Q: The target is a lipocalin-like domain-containing protein from Polyangium.

Target sequence: MKIRLGLLALGTALLAACGGTSVDDIEDQAPQGTVAGASWTMKSAVVTDDGDRFSVSLYPIEVMACDSFAQSDTQILFSAPKTAGEYPLKLELTDLNGSQTITFVTGPGQNVISSEGILNVESVSADKVTIGLLAEADNNSINGRFTTSICKTMN

Starting minibinder: MRYRVDIYLYEKDKDEPIKVPQAVEILAEGIDDLLKLISRDFLEDIIEQAKETGYERVALDIEEIQ

In silico complex, binder last:
């Protein structure tokens, strides 16, 4: 058995915005940017109701609706609040209410956690969610918004 | 496999932890792979932040999702 040493890093983001990141900096486009050094555009999303939060996966390929076992070399993962609102990205223990992250999966066993940017839960209904996100970490970035169905987690 | 990692912080001389309200999601090939990923930068950074803010201990709650 070959033990694979993965990379997990709390990345440094470089944002072009003056004075910080705002919901207004989220572009009206499919989430897109750079992941693992390559141009990356979301083609599908899977959002699962995970009790107190949503579990969100973004894929650069089309996956079957609500496919919780979808495979992709790269993807973007995050846990999102179920309440509409603006959630600046950070992982700081001095401000427990403001902690939010987005994970870039850049390859097998490679995760880059972003704590720079903003997550916007625009709207939540019984069966759909609209989410905007802007995040950067190391050489990874994503910007855009999407609407998708909420998948119910089986018991 | 996808894992949800919740962070719990313990104040000095208190048994009840404070749950960080935001979870981190990580994709790993199993629990052994996840623990190696966590132990490098993530855990050390979280422990360092906890000490600087006056928390005595940190616990991670790991759950495989989906």
């Amino acid at each position: 058995m070959k033990i694979r040493l993965g990379l997990l890093a709390l990345g440094t983001a470089l944002l072009a915005a003056c004075g910080g990141t705002s919901v207004d900096d989220i572009e009206d486009q499919a989430p897109q940017g750079t992941v693992a050094g390559a141009s990356w555009t979301m083609k599908s999303a899977v959002v699962t109701d995970d009790g107190d939060r949503f579990s969100v996966s973004l894929y650069p390929i089309e996956v079957m609706a609500c496919d919780s076992f979808a495979q992709s070399d790269t993807q973007i993962l995050f846990s999102a609040p179920k309440t509409a609102g603006e959630y600046p990205l950070k992982l700081e223990l001095t401000d427990l209410n403001g902690s939010q992250t987005i994970t870039f999966v850049t390859g097998p066993g490679q995760n880059v956690i972003s704590s720079e940017g903003i997550l916007n839960v625009e709207s939540v209904s019984a069966d759909k969610v609209t989410i905007g996100l802007l995040a950067e970490a190391d050489n990874n970035s994503i910007n855009g918004r999407f609407t998708t169905s909420i998948c119910k987690t089986m018991n | 496999m996808r894992y949800r990692v919740d962070i719990y912080l313990y104040e000095k001389d208190k048994d009840e932890p404070i749950k960080v309200p935001q979870a981190v999601e990580i994709l790993a090939e199993g629990i052994d792979d996840l623990l190696k990923l966590i132990s490098r930068d993530f855990l050390e950074d979280i422990i360092e932040q906890a000490k600087e803010t006056g928390y005595e201990r940190v616990a991670l709650d790991i759950e495989e999702i989906q």

A: The structures and every statement about binding here come from computation, not experiment.

Q: What does Q49I do? In the binder's helix, Gln49 hydrogen-bonds to the backbone of target Leu91 and Leu93 and rests against Glu92 and Leu93.

A: Predicted affinity decreases, so the starting design remains the incumbent, the best so far. The variant has no reliable bound arrangement to inspect. Isoleucine's side chain cannot form hydrogen bonds, so it probably gives up glutamine's hold on this target loop.

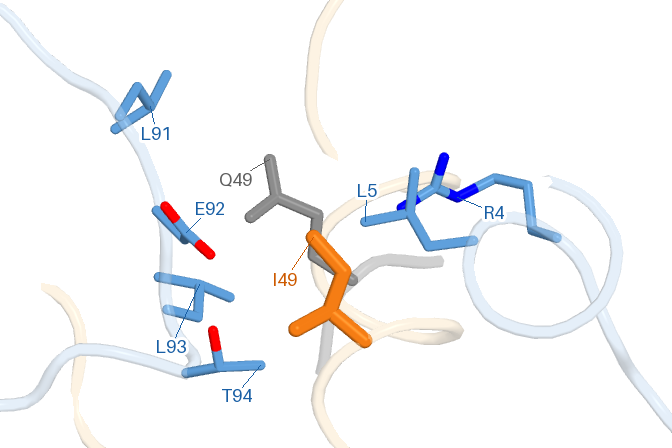
Q49I near target Leu91, Glu92 and Leu93, with the old side chain gray, the new one orange and target residues blue. These views use one predicted model apiece and draw its polar contacts as dashes; only those that persist from model to model count as bonds in the text.

Q: And E25F, on the binder's second strand? Glu25 hydrogen-bonds to target Ser55, lies against Ser55, Phe78 and Ser79, and bonds through its backbone to Thr103.

A: This variant comes out behind in the prediction, and its placement is uncertain. A bulky ring unable to hydrogen-bond may be a poor match for a site flanked by serines.

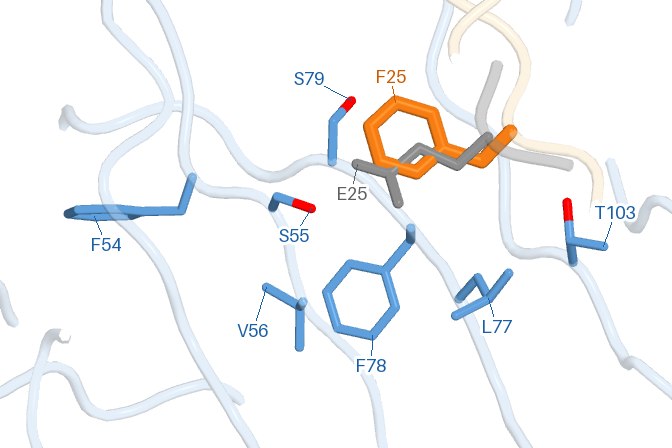
E25F beside target Ser55, Phe78, Ser79 and Thr103.

Q: Leu37, in the binder's helix, only grazes target Gly109 and Asn111. How does L37E fare?

A: It is about level in the prediction, and the incumbent stays. Glu37 hydrogen-bonds to the backbone of target Asn111, while binder Gln22 loses its bond to the backbone of target Ser99. The gain and loss may cancel.

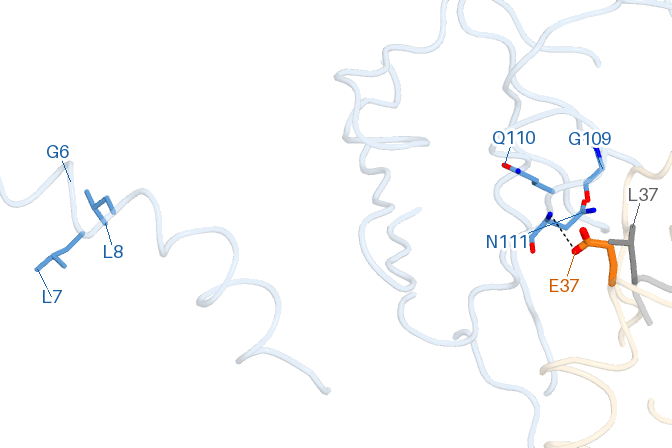
L37E near target Gly109, Gln110 and Asn111.

Q: What about L37M, which keeps that lightly engaged position hydrophobic?

A: Predicted affinity is essentially unchanged, so leucine stays. Met37 settles against target Gly109, but binder Ile46 loses contact with target Leu91, plausibly another even trade.

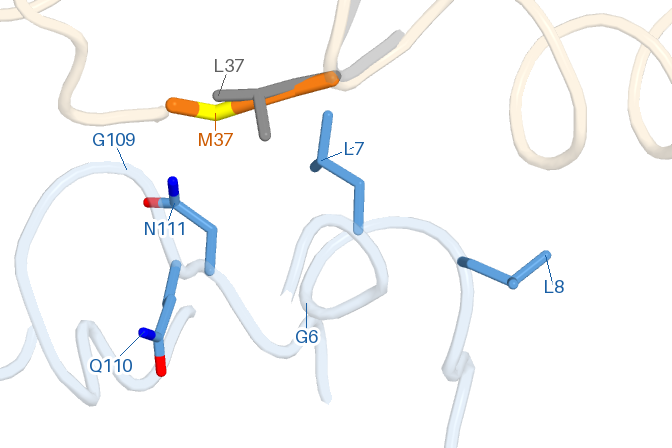
L37M with target Gly109, Gln110 and Asn111.

Q: On the binder's second strand, Ile26 leans on target Asn111. What happens with I26S?

A: The variant underperforms in silico. Its position on the target is too uncertain to assign contacts. Serine is smaller and polar, so the likely cost is lost hydrophobic packing.

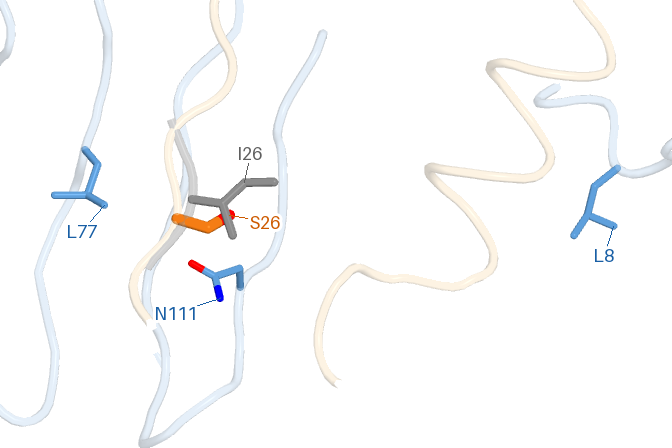
I26S near target Leu8, Leu77 and Asn111.

Q: And I26V, which shortens the same neighbour of target Asn111 by one carbon?

A: The modelled interface holds about steady, and the substitution is not kept. Val26 touches target Asn111 and Ile113, apparently retaining enough hydrophobic bulk. Elsewhere, binder Pro21 meets target Asn97, while binder Arg4 comes close to target Arg53, a pairing of positive charges that may offset the added contacts.

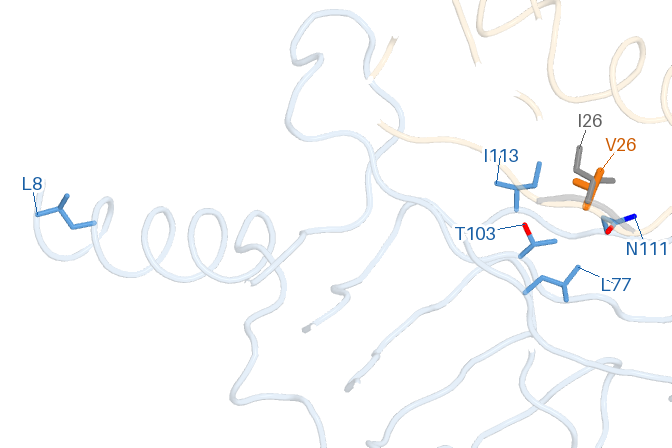
I26V among target Leu8, Leu77, Asn111 and Ile113.

Q: How about Q49L, again replacing the binder glutamine that bonds to the backbone of target Leu91 and Leu93?

A: Predicted affinity decreases, and no dependable binding geometry emerges. Leucine and isoleucine both fall short here, which suggests that glutamine's amide matters more than a greasy surface, despite the target leucines nearby.

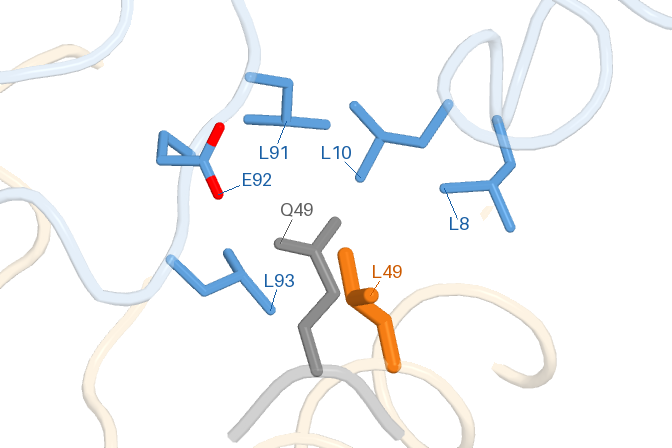
Q49L beside target Leu91, Glu92 and Leu93.

Q: Arg2, on the binder's first strand, hydrogen-bonds to target Ser55 and Ser57 and lies against Leu77. What does R2S give?

A: It comes out behind the incumbent in the prediction, with no trustworthy placement. Serine can hydrogen-bond, but it is probably too short to reach those target hydroxyls or cover Leu77.

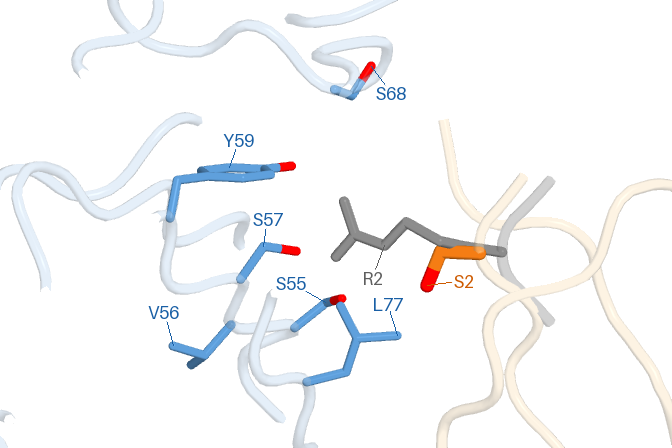
R2S near target Ser55, Ser57 and Leu77.

Q: Back at binder Leu37, with its faint contact to target Gly109 and Asn111, what about L37T?

A: The two designs perform about equally in silico, so the start is still the incumbent. Thr37 rests on target Asn111 and the binder shifts. Its Val20 gains target Leu93, its Ile18 leaves target Leu96, and its Gln22 loses the bond to target Ser99's backbone. With such different side chains tolerated, position 37 seems peripheral.

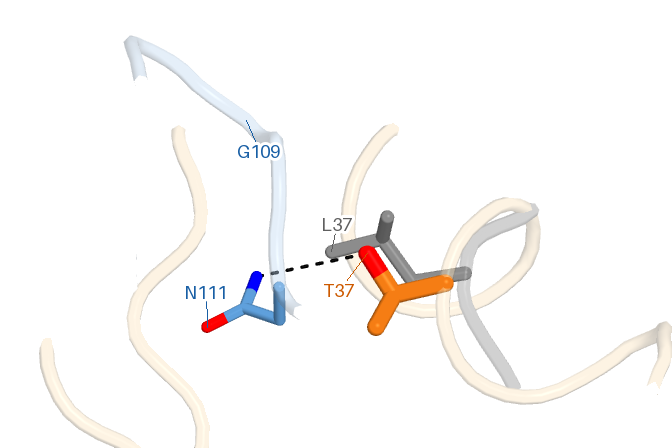
L37T by target Gly109 and Asn111, with the old binder superimposed on the new pose.

Q: R2K keeps the charge of the binder arginine that contacts target Ser55, Ser57 and Leu77. What is the result?

A: Predicted affinity increases greatly, and this variant becomes the incumbent. Lys2 keeps target Ser57 and Leu77 but hydrogen-bonds to Tyr59 in place of Ser55. Binder Arg4 gains contact with target Arg53, and binder Glu25 with target Leu77. Against that, binder Glu63 nears the similarly charged target Asp50, and binder Gln22 loses its bond to target Ser99. Lysine may offer the reach serine lacks while fitting these hydroxyls better than arginine, though the contacts hardly explain so large a gain.

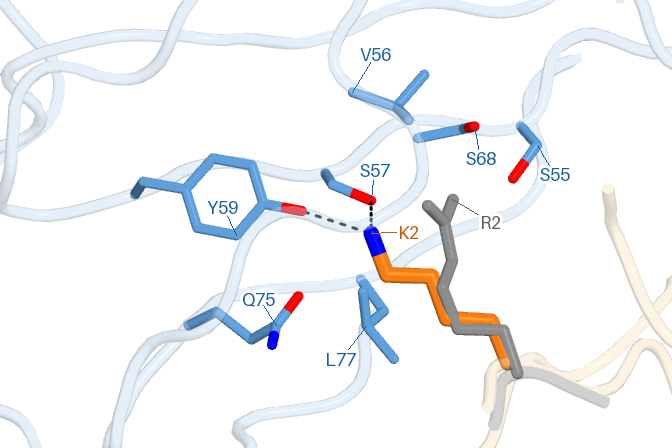
R2K with target Ser55, Ser57, Tyr59 and Leu77.

Q: With Lys2 in place, binder Ile26 touches target Leu8 and Asn111. How does I26G do?

A: The modelled interface deteriorates sharply, and the binder cannot be placed with confidence. Glycine removes the side chain altogether and may also loosen the strand. Like serine, it points to a need for hydrophobic bulk here.

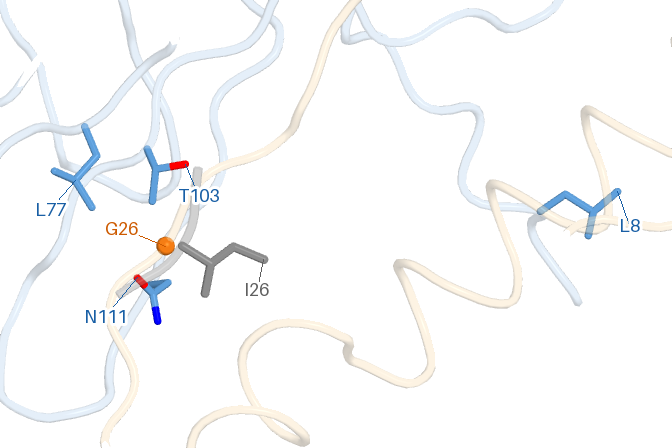
I26G near target Leu8, Leu77, Thr103 and Asn111.

Q: And I26F, in place of that same isoleucine against target Leu8 and Asn111?

A: It outperforms the incumbent in silico and is carried forward with R2K. Phe26 lies against target Asn111 and Ile113 as the binder repositions. Binder Phe42 gains target Leu91, while binder Glu25 loses target Leu77. The ring probably fills this space more fully, consistent with valine holding level and serine and glycine falling behind.

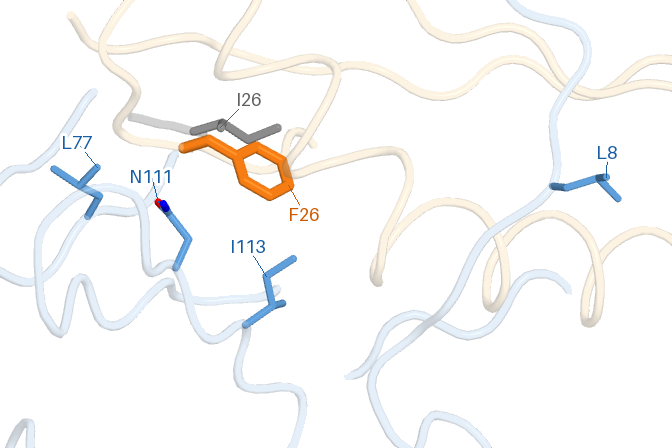
I26F among target Leu8, Leu77, Asn111 and Ile113.

Q: Asp6, on the binder's first strand, has no lasting contact with the target. What follows from D6R?

A: Predicted affinity decreases steeply. Arg6 forms a salt bridge with target Asp52, but binder Arg4 loses its own bridge to that residue. The binder moves, its Ile7 meeting target Leu93 while its Glu25 and Ile65 stop packing against target Ser55. The new arginine may compete with Arg4 and pull the interface out of alignment.

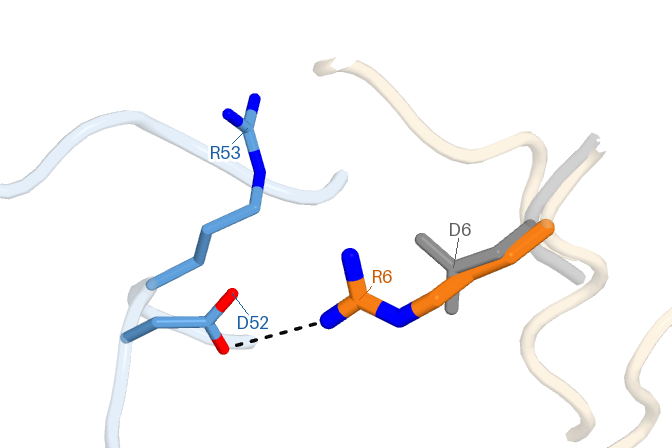
D6R beside target Asp52 and Arg53.

Q: What does E25F do now that the incumbent has Lys2 and Phe26? Binder Glu25 still bonds to target Ser55 and Thr103 and touches Phe78 and Ser79.

A: It comes out far behind in the prediction. Phe25 contacts target Ser55, Leu77, Phe78 and Ser79 and keeps its backbone bond to Thr103, but the hydrogen bond to Ser55 is gone. Binder Ile65 also leaves Ser55, while binder Gln22 regains its bond to target Ser99. In both backgrounds, a ring seems unable to replace glutamate's polar interaction.

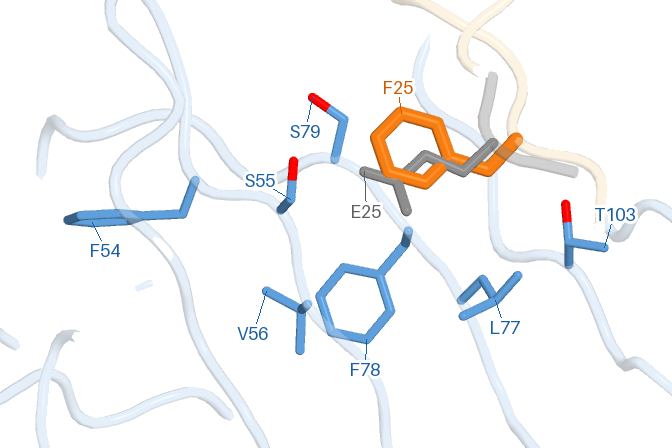
E25F with target Ser55, Leu77, Phe78, Ser79 and Thr103.

Q: In the binder's helix, Asp41 makes no consistent target contact. What about D41M?

A: The variant underperforms in silico, so aspartate stays. Met41 finds no steady partner either. Binder Ile46 gains target Leu93 and binder Leu37 loses target Gly109, but these changes do not clearly explain the result.

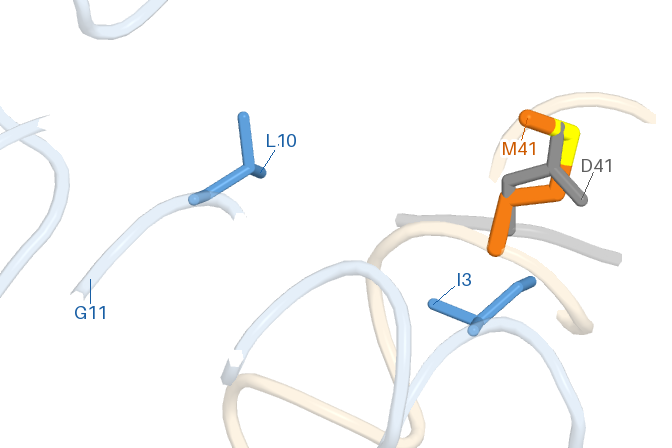
D41M with target Ile3, Leu10 and Gly11.

Q: Gln22, in a binder loop, now hydrogen-bonds to the backbone of target Lys90 and Thr101 and to Thr101's side chain, and touches Ser99 and Gln100. How does Q22D fare?

A: The modelled interface improves, making this variant the incumbent. Asp22 forms a salt bridge with target Arg53, keeps the bonds to Thr101 and nestles against Ser99, Gln100 and Thr101, giving up Lys90. The binder shifts: its Leu9 meets target Leu96, its Pro21 meets target Ser99, and its Ala23 backbone bonds to target Ser79, while its Phe42 leaves target Leu91. The new charge pair is a likely reason, perhaps helped by the reseated loop.

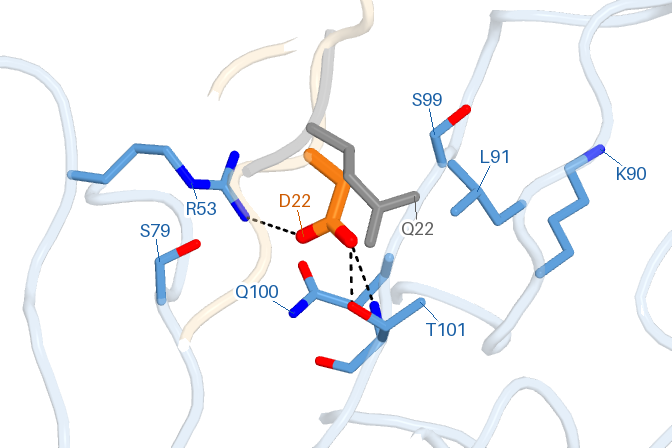
Q22D among target Arg53, Lys90, Ser99, Gln100 and Thr101.

Q: Which design is best overall?

A: The one carrying R2K, I26F and Q22D. It comes out far ahead of the start in the prediction, with a confidently modelled interface.

Final sequence: MKYRVDIYLYEKDKDEPIKVPDAVEFLAEGIDDLLKLISRDFLEDIIEQAKETGYERVALDIEEIQ

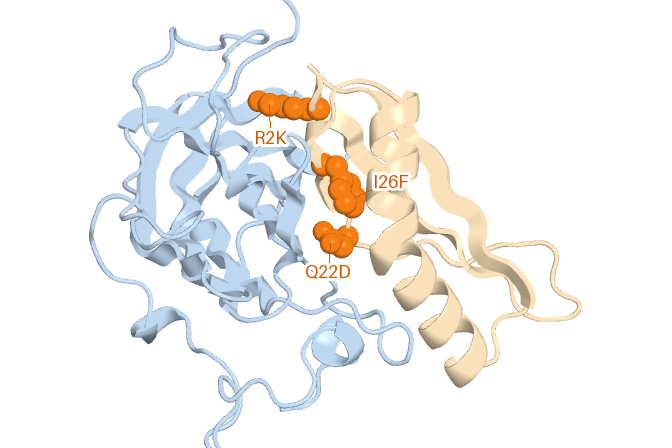
The final complex, with the target pale blue, the binder pale orange and the side chains from R2K, Q22D and I26F as orange spheres.

Q: What does this target want from a binder?

A: The predictions favor well-matched polar side chains alongside hydrophobic packing. On the binder, they prefer lysine at position 2 for target Ser57 and Tyr59, aspartate at 22 for Arg53 and Thr101, glutamate at 25 for Ser55, and glutamine at 49 for the backbone of Leu91 and Leu93. Position 26 calls for a hydrophobic side chain against target Asn111 and Ile113, with phenylalanine the best of those tried.

The final model also has binder Arg4 forming salt bridges with target Asp50 and Asp52, binder Lys19 with Asp52, and binder Ile7, Leu9, Ile18 and Ile46 covering the target loop that bears Leu91, Leu93 and Leu96. No variant tests those binder positions directly. Position 37 tolerates several side chains without predicted benefit.

The predictions argue against a very short side chain at 2 or 26, hydrophobic replacements at 25, 41 or 49, and an arginine at 6, where it may compete for an existing salt bridge.